# Fitting a minibinder to an FPG/IleRS-type zinc finger protein

The surface this binder covers mixes oily and charged chemistry. Tryptophans sit near the start of the target's chain, a phenylalanine, a valine and an isoleucine form a hydrophobic patch, and arginines project from nearby helices and loops. The target is a zinc finger FPG/IleRS-type domain-containing protein from Gammaproteobacteria, and its partner is a helical minibinder of 69 residues.

Target sequence: MAEWWSLPATVADAIPDSDWALIAKARNAVNKVLEGKKETGIQKSLEAEVVLYADGALASALGKLKDELRFVLITSEARLAPLSEANGAEPTELEGLFLRVDRTSYDKCVRCWHHRADVGAVAEHPELCGRCVENITGAGERRLFA

Starting binder: GDPLEAVVLSYFKEDNAQYRDPIKEIFRLRRAGKLASAKSALNFEKAVEHFKNGDHDAFSILYRKLVNQ

Co-folded model of the target and the binder:
């Protein structure tokens, strides 16, 4: 079951394969919507910030990713919210998943190309996000879920 | 495929050479059909897409997960 590069079972096995299957379906649905956003100037998924609206098993699976959801969706920001808050959000091809897409207003990190609010927060690296600063000067980011 | 492996490895020369063998192993496992689970398939696919978008840390993250086992 365990992949040879996977995290130890006490950390990495919190997300079962059935949840990963739901996450993959959500990712595909989000990608389809983003393909339709070219007219808004969003040519790359990293130029987008998204809010996913879902309940039930889908929300449970997506919620396990915590703040690493954006790395699965390949967007600069990603947040999960209850379906009750989906007023005005667009439907996706995945039943029970609604989406809001906005163009990010944050500066682009020149190293990873994610647009992050913390770009320049470390004075020694004015064009890097905090993640990239940790990756080049520290122990490196810890990725728990994704 | 195989052309993808060559592209990825072209970014792991010189200062990043330590990642080459782990990356070759990831591609070997993929060719052997050993990355079929939903988790493994997604993790590989997202690493490729992040890498193509300029986030070269994607594959070093996979290596660090290996080293931390």
């Amino acid at each position: 079951m365990a992949e040879w590069w996977s995290l130890p079972a006490t950390v990495a096995d919190a997300i079962p394969d059935s949840d990963w299957a739901l996450i993959a379906k959500a990712r595909n649905a989000v990608n389809k919507v983003l393909e339709g956003k070219k007219e808004t100037g969003i040519q790359k998924s990293l130029e987008a910030e998204v809010v996913l609206y879902a309940d039930g098993a889908l929300a449970s699976a997506l919620g396990k990713l915590k703040d690493e959801l954006r790395f699965v969706l390949i967007t600069s920001e990603a947040r999960l919210a209850p379906l009750s808050e989906a007023n005005g959000a667009e439907p996706t091809e995945l039943e029970g998943l609604f989406l809001r897409v906005d163009r990010t207003s944050y500066d682009k990190c020149v190293r990873c190309w994610h647009h992050r609010a913390d770009v320049g927060a470390v004075a020694e690296h004015p064009e890097l996000c905090g993640r990239c600063v940790e990756n080049i000067t520290g122990a490196g980011e810890r990725r728990l879920f994704a | 495929g195989d052309p993808l492996e060559a592209v990825v490895l072209s970014y792991f020369k010189e200062d990043n050479a330590q990642y080459r063998d782990p990356i070759k192993e990831i591609f070997r496992l993929r060719r052997a059909g050993k990355l079929a689970s939903a988790k493994s398939a997604l993790n590989f696919e997202k690493a490729v897409e992040h890498f193509k978008n300029g986030d070269h840390d994607a594959f070093s993250i996979l290596y660090r997960k290996l080293v931390n086992q």

At the outset, the binder's second helix rests on target Trp4 and Trp5. Its third runs from target Asp17 and Trp20 to the patch of Phe71, Val72 and Ile74, while the following loop and fourth helix meet target Arg111, Arg131 and Arg143.

Each design alters the parent, meaning the best binder so far. All structures, and all verdicts on whether binding rises, falls or holds, are computed rather than measured.

## 1. Positions 22 and 40

With tyrosine in place of Pro22 and tryptophan in place of Ser40, computed binding goes down sharply. In the parent, Pro22 has no steady target contact, while Ser40 hydrogen-bonds to target Glu3. A bulky ring may fit poorly there, but the variant cannot be placed reliably and either substitution could be responsible.

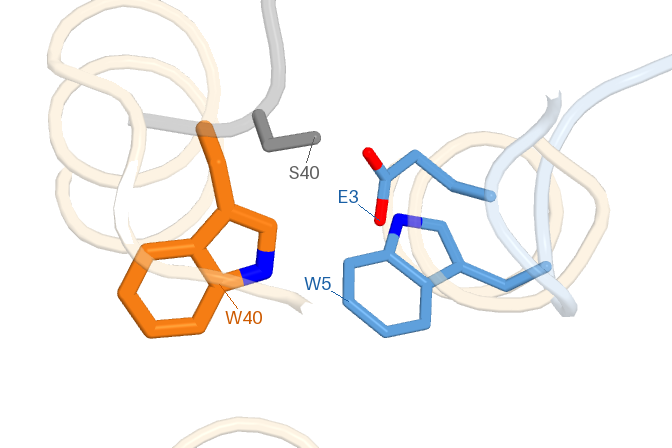
Tryptophan (orange) in place of Ser40 (gray), laid onto the parent's pose beside target Glu3 and Trp5 (blue). Each close-up shows one of several predicted models, with close polar atoms joined by dashes; a bond that most other predictions lack is treated as absent in the text.

## 2. Positions 57 and 66

Tyrosine in place of Asp57, with methionine in place of Leu66, is predicted to weaken binding greatly. The parent's Asp57 forms a salt bridge with target Arg111 and a hydrogen bond to Asn135, and its Leu66 lies against target Trp4 and Trp5. No dependable arrangement emerges for the variant. Losing the charge pair is one plausible cost.

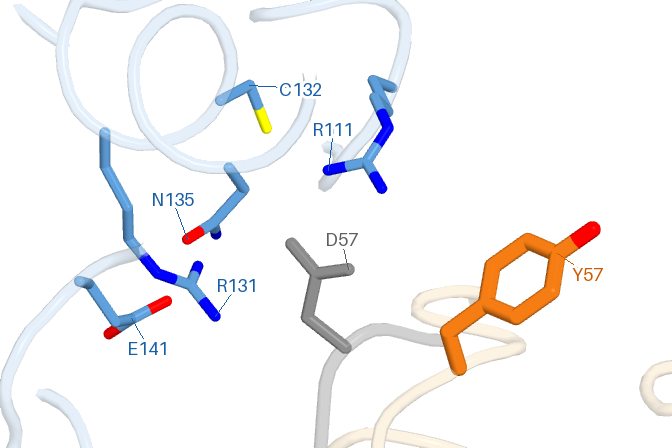
Tyrosine in place of Asp57, overlaid on the parent's pose near target Arg111, Arg131 and Asn135.

## 3. Positions 29 and 38

This design has tyrosine in place of Leu29 and threonine in place of Ala38, and its predicted binding is weaker. Binder Leu29 originally touches target Trp4 and Trp5. Binder Ala38 nestles against target Trp20 and Ala21, its backbone hydrogen-bonded to Asp17. Either larger replacement might crowd its site, though the new contacts are uncertain.

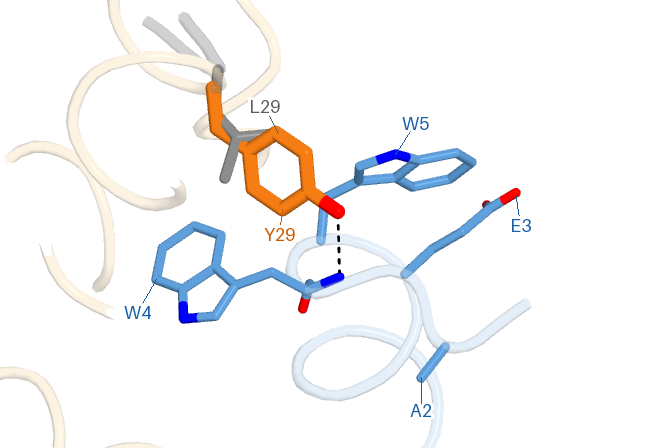
Tyrosine in place of Leu29, near target Glu3, Trp4 and Trp5.

## 4. Position 26

Valine in place of Ile26 makes computed binding go down. The parent's isoleucine leans on target Trp5, whereas the variant has no well-defined position on the target. Valine is one carbon smaller, so it may reach the ring less effectively.

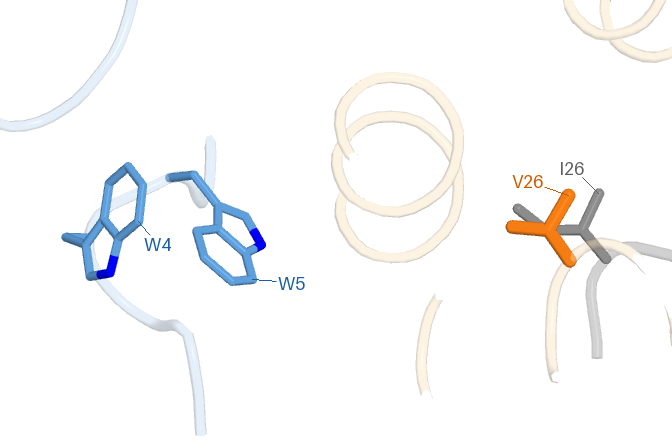
Valine in place of Ile26, beside target Trp4 and Trp5.

## 5. Positions 54 and 61

With isoleucine in place of Gly54 and valine in place of Ile61, predicted binding is much weaker. The parent's Gly54 only grazes target Arg111 and Cys112, and its Ile61 rests against target Glu141 and Arg143. How the variant docks is unclear. A branched residue could strain the glycine's loop, or valine could offer too little packing surface.

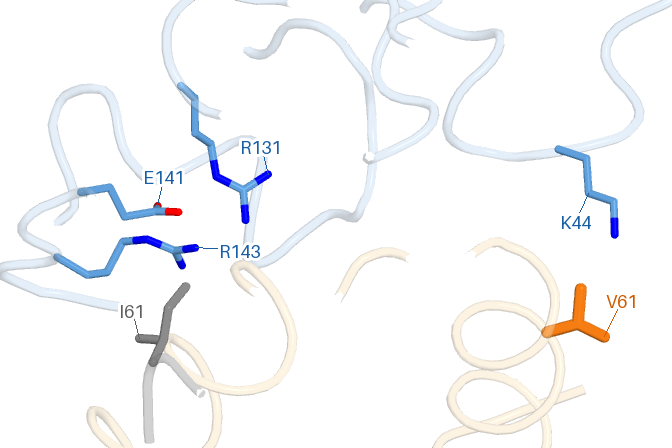
Valine in place of Ile61, superimposed on the parent's pose near target Glu141 and Arg143.

## 6. Positions 46 and 65

Arginine in place of Lys46 and alanine in place of Lys65 are together predicted to weaken binding. Binder Lys46 contacts target Val72 and Ala146, hydrogen-bonding to the latter's backbone, but lies near the like charge of Arg143. Binder Lys65 touches target Trp5. Arginine may preserve the repulsion while alanine sacrifices packing, although no trustworthy structure confirms this. The starting binder remains the parent.

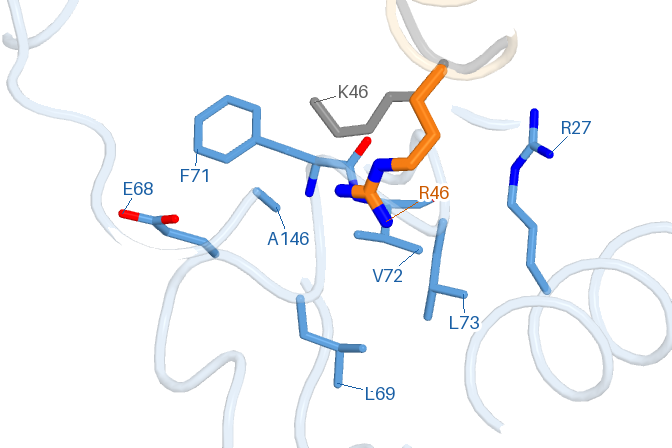
Arginine in place of Lys46, laid onto the parent's pose near target Arg27, Val72 and Ala146.

## 7. Position 58

With serine in place of Ala58, computed binding goes up sharply. The alanine has no steady partner, but serine's hydroxyl hydrogen-bonds to target Arg131 and Arg143. Arginines are good hydrogen-bond donors, and a small acceptor appears to suit this space.

The binder also shifts. Its Leu42 leaves target Arg27, and its Lys46 loses both the bond to target Ala146 and the unfavorable closeness to Arg143, so the gain may reflect more than the new bonds. This design becomes the parent.

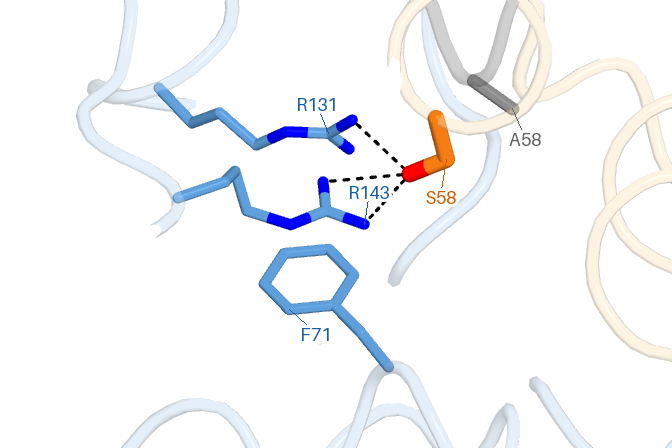
Serine in place of Ala58, with target Phe71, Arg131 and Arg143.

## 8. Positions 45 and 58

Glutamine in place of Glu45, with tyrosine in place of Ser58, leaves predicted binding far weaker. Binder Glu45 only brushes target Arg27 and Asn28 in this parent, and glutamine gains a hydrogen bond to Arg27. Tyrosine lies against target Phe71 and Arg143, keeping the bond to Arg143 but losing that to Arg131.

The binder moves, and its Ala38 and Lys39 lose their backbone bonds to target Asp17. The large ring may be levering it out of position, though the substitutions are not tested separately.

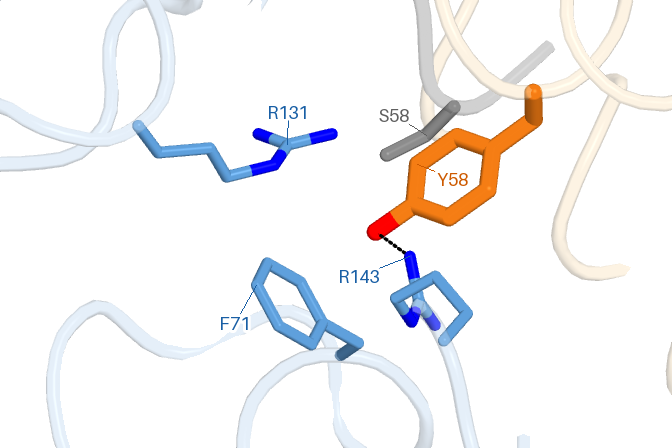
Tyrosine in place of Ser58, among target Phe71, Arg131 and Arg143.

## 9. Positions 39 and 50

Given leucine in place of Lys39 and tryptophan in place of His50, computed binding goes down steeply. Leucine preserves the backbone bond to target Asp17 and the contact with Trp20. Tryptophan, like histidine, touches target Phe71 and Ile74 and bonds to the Phe71 backbone, and it also reaches target Leu46 and His114. The binder shifts, but the contacts themselves do not explain the loss.

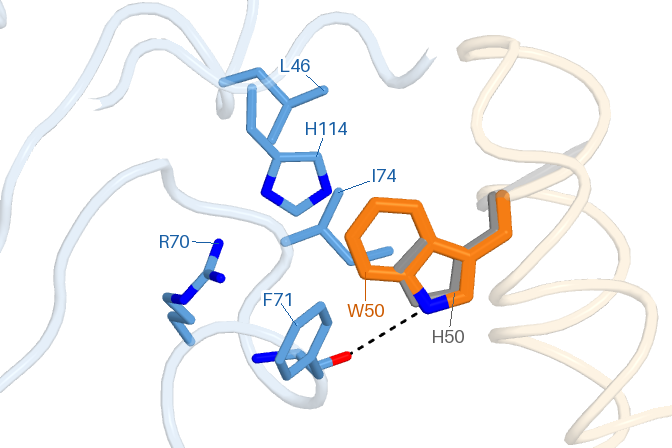
Tryptophan in place of His50, with target Leu46, Phe71, Ile74 and His114.

## 10. Positions 49 and 61

Serine in place of Glu49 and glutamine in place of Ile61 are predicted to weaken binding severely. The parent's Glu49 pairs with target Arg27 and touches Ile74, while its Ile61 lies along target Glu141 and Arg143. The variant's placement is unresolved. Serine gives up charge and reach, and glutamine makes a nonpolar contact residue polar; either could matter.

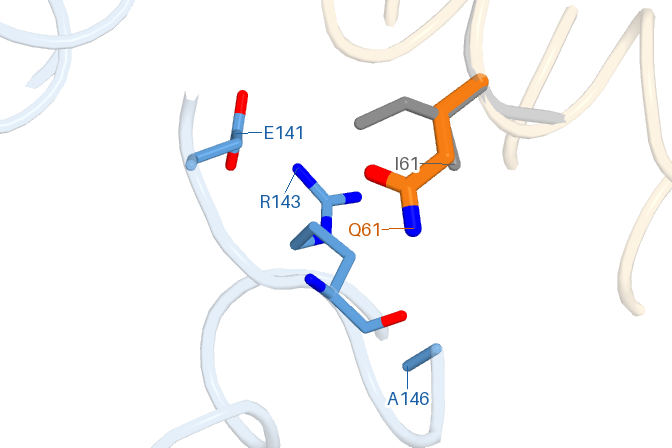
Glutamine in place of Ile61, overlaid on the parent's pose beside target Glu141, Arg143 and Ala146.

## 11. Position 21

With glutamate in place of Asp21, predicted binding is essentially unchanged. Neither residue makes lasting contact with the target from this spot in the second helix, and the charge is the same. The parent keeps its aspartate.

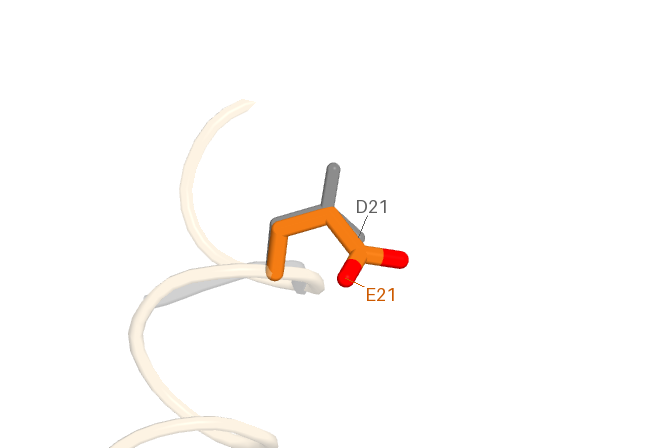
Glutamate in place of Asp21, with no target residue close enough to draw.

## 12. Position 50

Tyrosine in place of His50 leaves computed binding about level. It retains the hydrogen bond to the target's Phe71 backbone and the packing against Phe71 and Ile74, and binder Lys46 now touches target Ile74 too. Either polar ring seems able to fill this role. Histidine is carried forward.

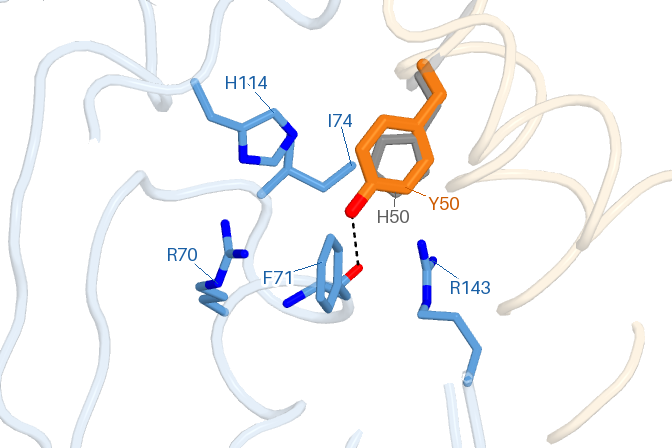
Tyrosine in place of His50, near target Phe71, Ile74 and His114.

## 13. Positions 39 and 55

This design carries histidine in place of Lys39 and tyrosine in place of Asp55, and predicted binding is much weaker. The parent's Lys39 rests on target Trp20 and bonds through its backbone to Asp17. Its Asp55 hydrogen-bonds to target His114 and forms a salt bridge with Arg131. Removing that acid is a plausible cause, but the variant yields no reliable complex to inspect.

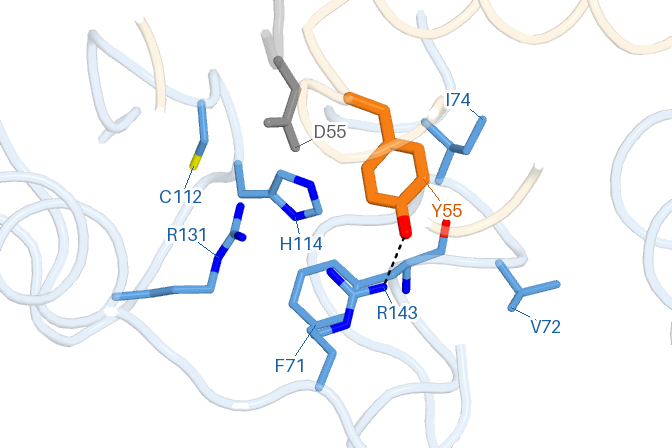
Tyrosine in place of Asp55, near target Cys112, His114 and Arg131.

## 14. Positions 42 and 45

With alanine in place of Leu42 and tyrosine in place of Glu45, computed binding goes far down. The parent's Leu42 sits against target Trp20, while its Glu45 hardly reaches target Arg27 and Asn28. Alanine may leave the tryptophan poorly covered, or tyrosine may intrude; the variant's geometry is too uncertain to say.

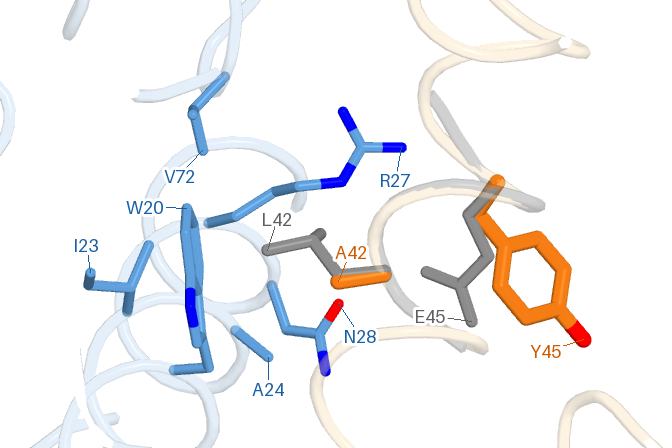
Alanine in place of Leu42 and tyrosine in place of Glu45, laid onto the parent's pose near target Trp20, Arg27 and Asn28.

## 15. Position 46

Serine in place of Lys46 makes little difference to predicted binding. Lysine's contact with target Val72 gives way to a hydrogen bond with Arg27. Binder Leu42 gains packing against target Ile23 and Arg27, plus a backbone bond to that arginine, while binder Glu49 loses its salt bridge to it. Gains and losses may cancel, and the parent is retained.

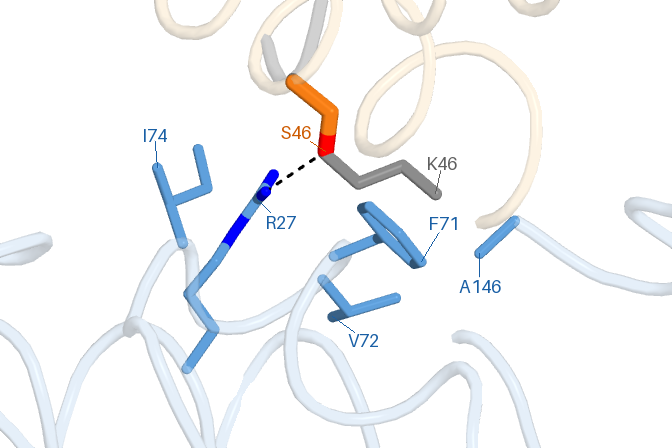
Serine in place of Lys46, with target Arg27, Val72 and Ile74.

## 16. Positions 50 and 55

Asparagine in place of His50, alongside glutamate in place of Asp55, is predicted to weaken binding greatly. The parent uses His50 against target Phe71 and Ile74, and Asp55 against target His114 and Arg131. The variant finds no convincing fit. Asparagine lacks a ring, and glutamate holds its charge farther out, so lost packing or altered reach could each contribute.

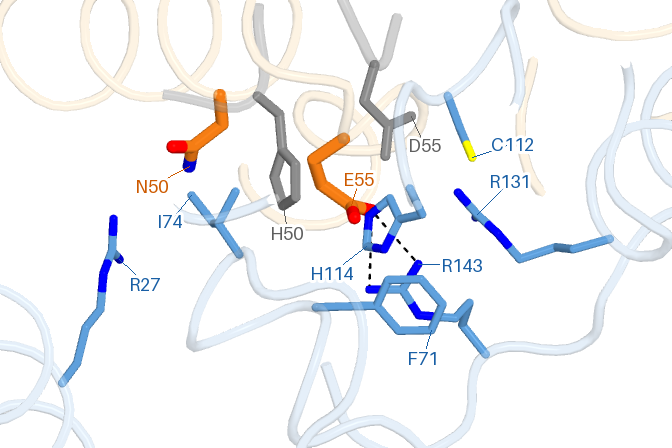
Asparagine in place of His50 and glutamate in place of Asp55, near target Phe71, Ile74, His114 and Arg131.

## 17. Position 53

With valine in place of Asn53, computed binding holds roughly steady. Both side chains touch target Leu46, and binder Glu45 gains a salt bridge to target Arg27 in the variant. A more hydrophobic residue brings no evident advantage here, so asparagine stays.

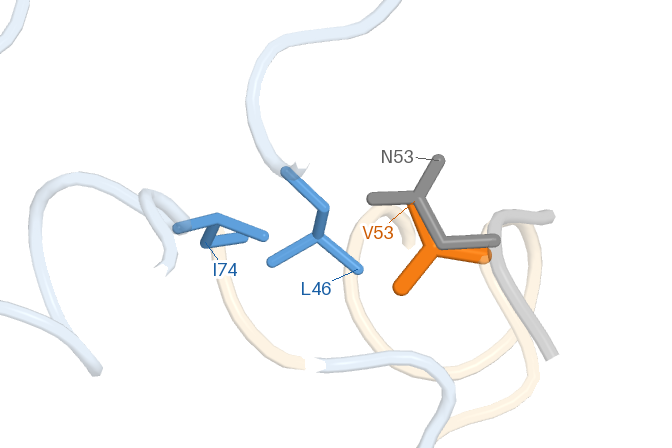
Valine in place of Asn53, beside target Leu46 and Ile74.

## 18. Positions 12 and 46

Valine in place of Phe12, together with leucine in place of Lys46, is predicted to strengthen binding. Binder position 12 has no steady target contact before or after. Where lysine touches target Val72, leucine fits against Arg27, Val72 and Ile74. The salt bridge to target Arg27 passes from binder Glu49 to Glu45.

Leucine plausibly suits the hydrophobic patch and avoids a positive charge near the arginine. Since serine also removes that charge without a net gain, packing seems the likelier explanation, though a contribution from binder Val12 cannot be excluded. Both substitutions are kept.

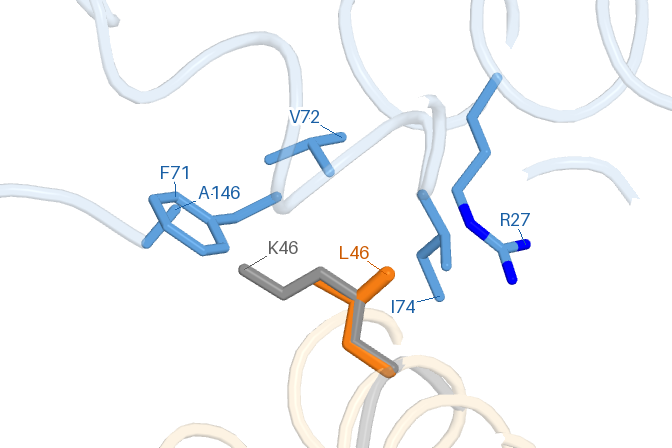
Leucine in place of Lys46, with target Arg27, Val72 and Ile74.

## What this target wants from a binder

Design 18 is the best overall, with far stronger predicted binding than the start. It carries valine in place of Phe12, leucine in place of Lys46 and serine in place of Ala58.

Final binder: GDPLEAVVLSYVKEDNAQYRDPIKEIFRLRRAGKLASAKSALNFELAVEHFKNGDHDSFSILYRKLVNQ

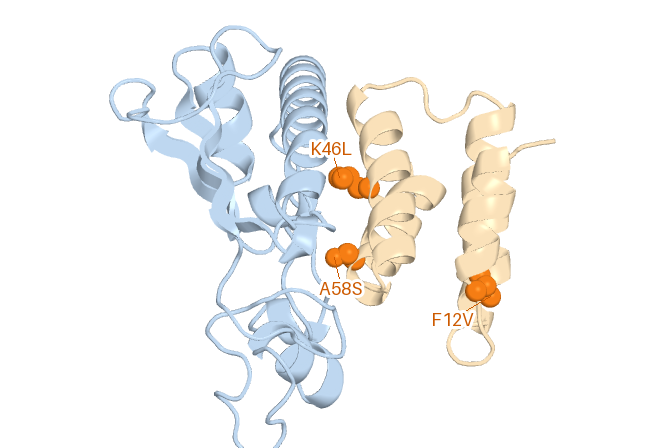
The final complex, with the target pale blue, the binder pale orange and side chains that differ from the start as orange spheres.

Along the binder's third helix, the predictions favor close packing supported by hydrogen bonds. Binder Ala38 and Lys39 offer their backbones to target Asp17 and join Leu42 in covering target Trp20. The target's hydrophobic patch suits leucine at binder position 46 and histidine or tyrosine at 50, while a glutamate at 45 or 49 can pair with target Arg27. Binder position 53 accepts asparagine or valine.

Beyond that helix, the predictions favor short, oxygen-bearing side chains facing the target's arginines: Asp55 for Arg131, Asp57 for Arg111, and Ser58 for Arg131 and Arg143. That serine is the only substitution shown to raise computed binding by itself. Binder Ile61 adds packing against target Glu141 and Arg143, and binder Lys65 bonds to the backbone of target Phe145. The initial contacts with target Trp4 and Trp5 are absent from the final modelled interface.

The predictions disfavor designs that put bulky residues at binder positions 40, 54 or 58, replace the aspartates at 55 or 57, or give up Leu42 or Ile61. These cautions come from paired substitutions, so the blame on any one position remains tentative.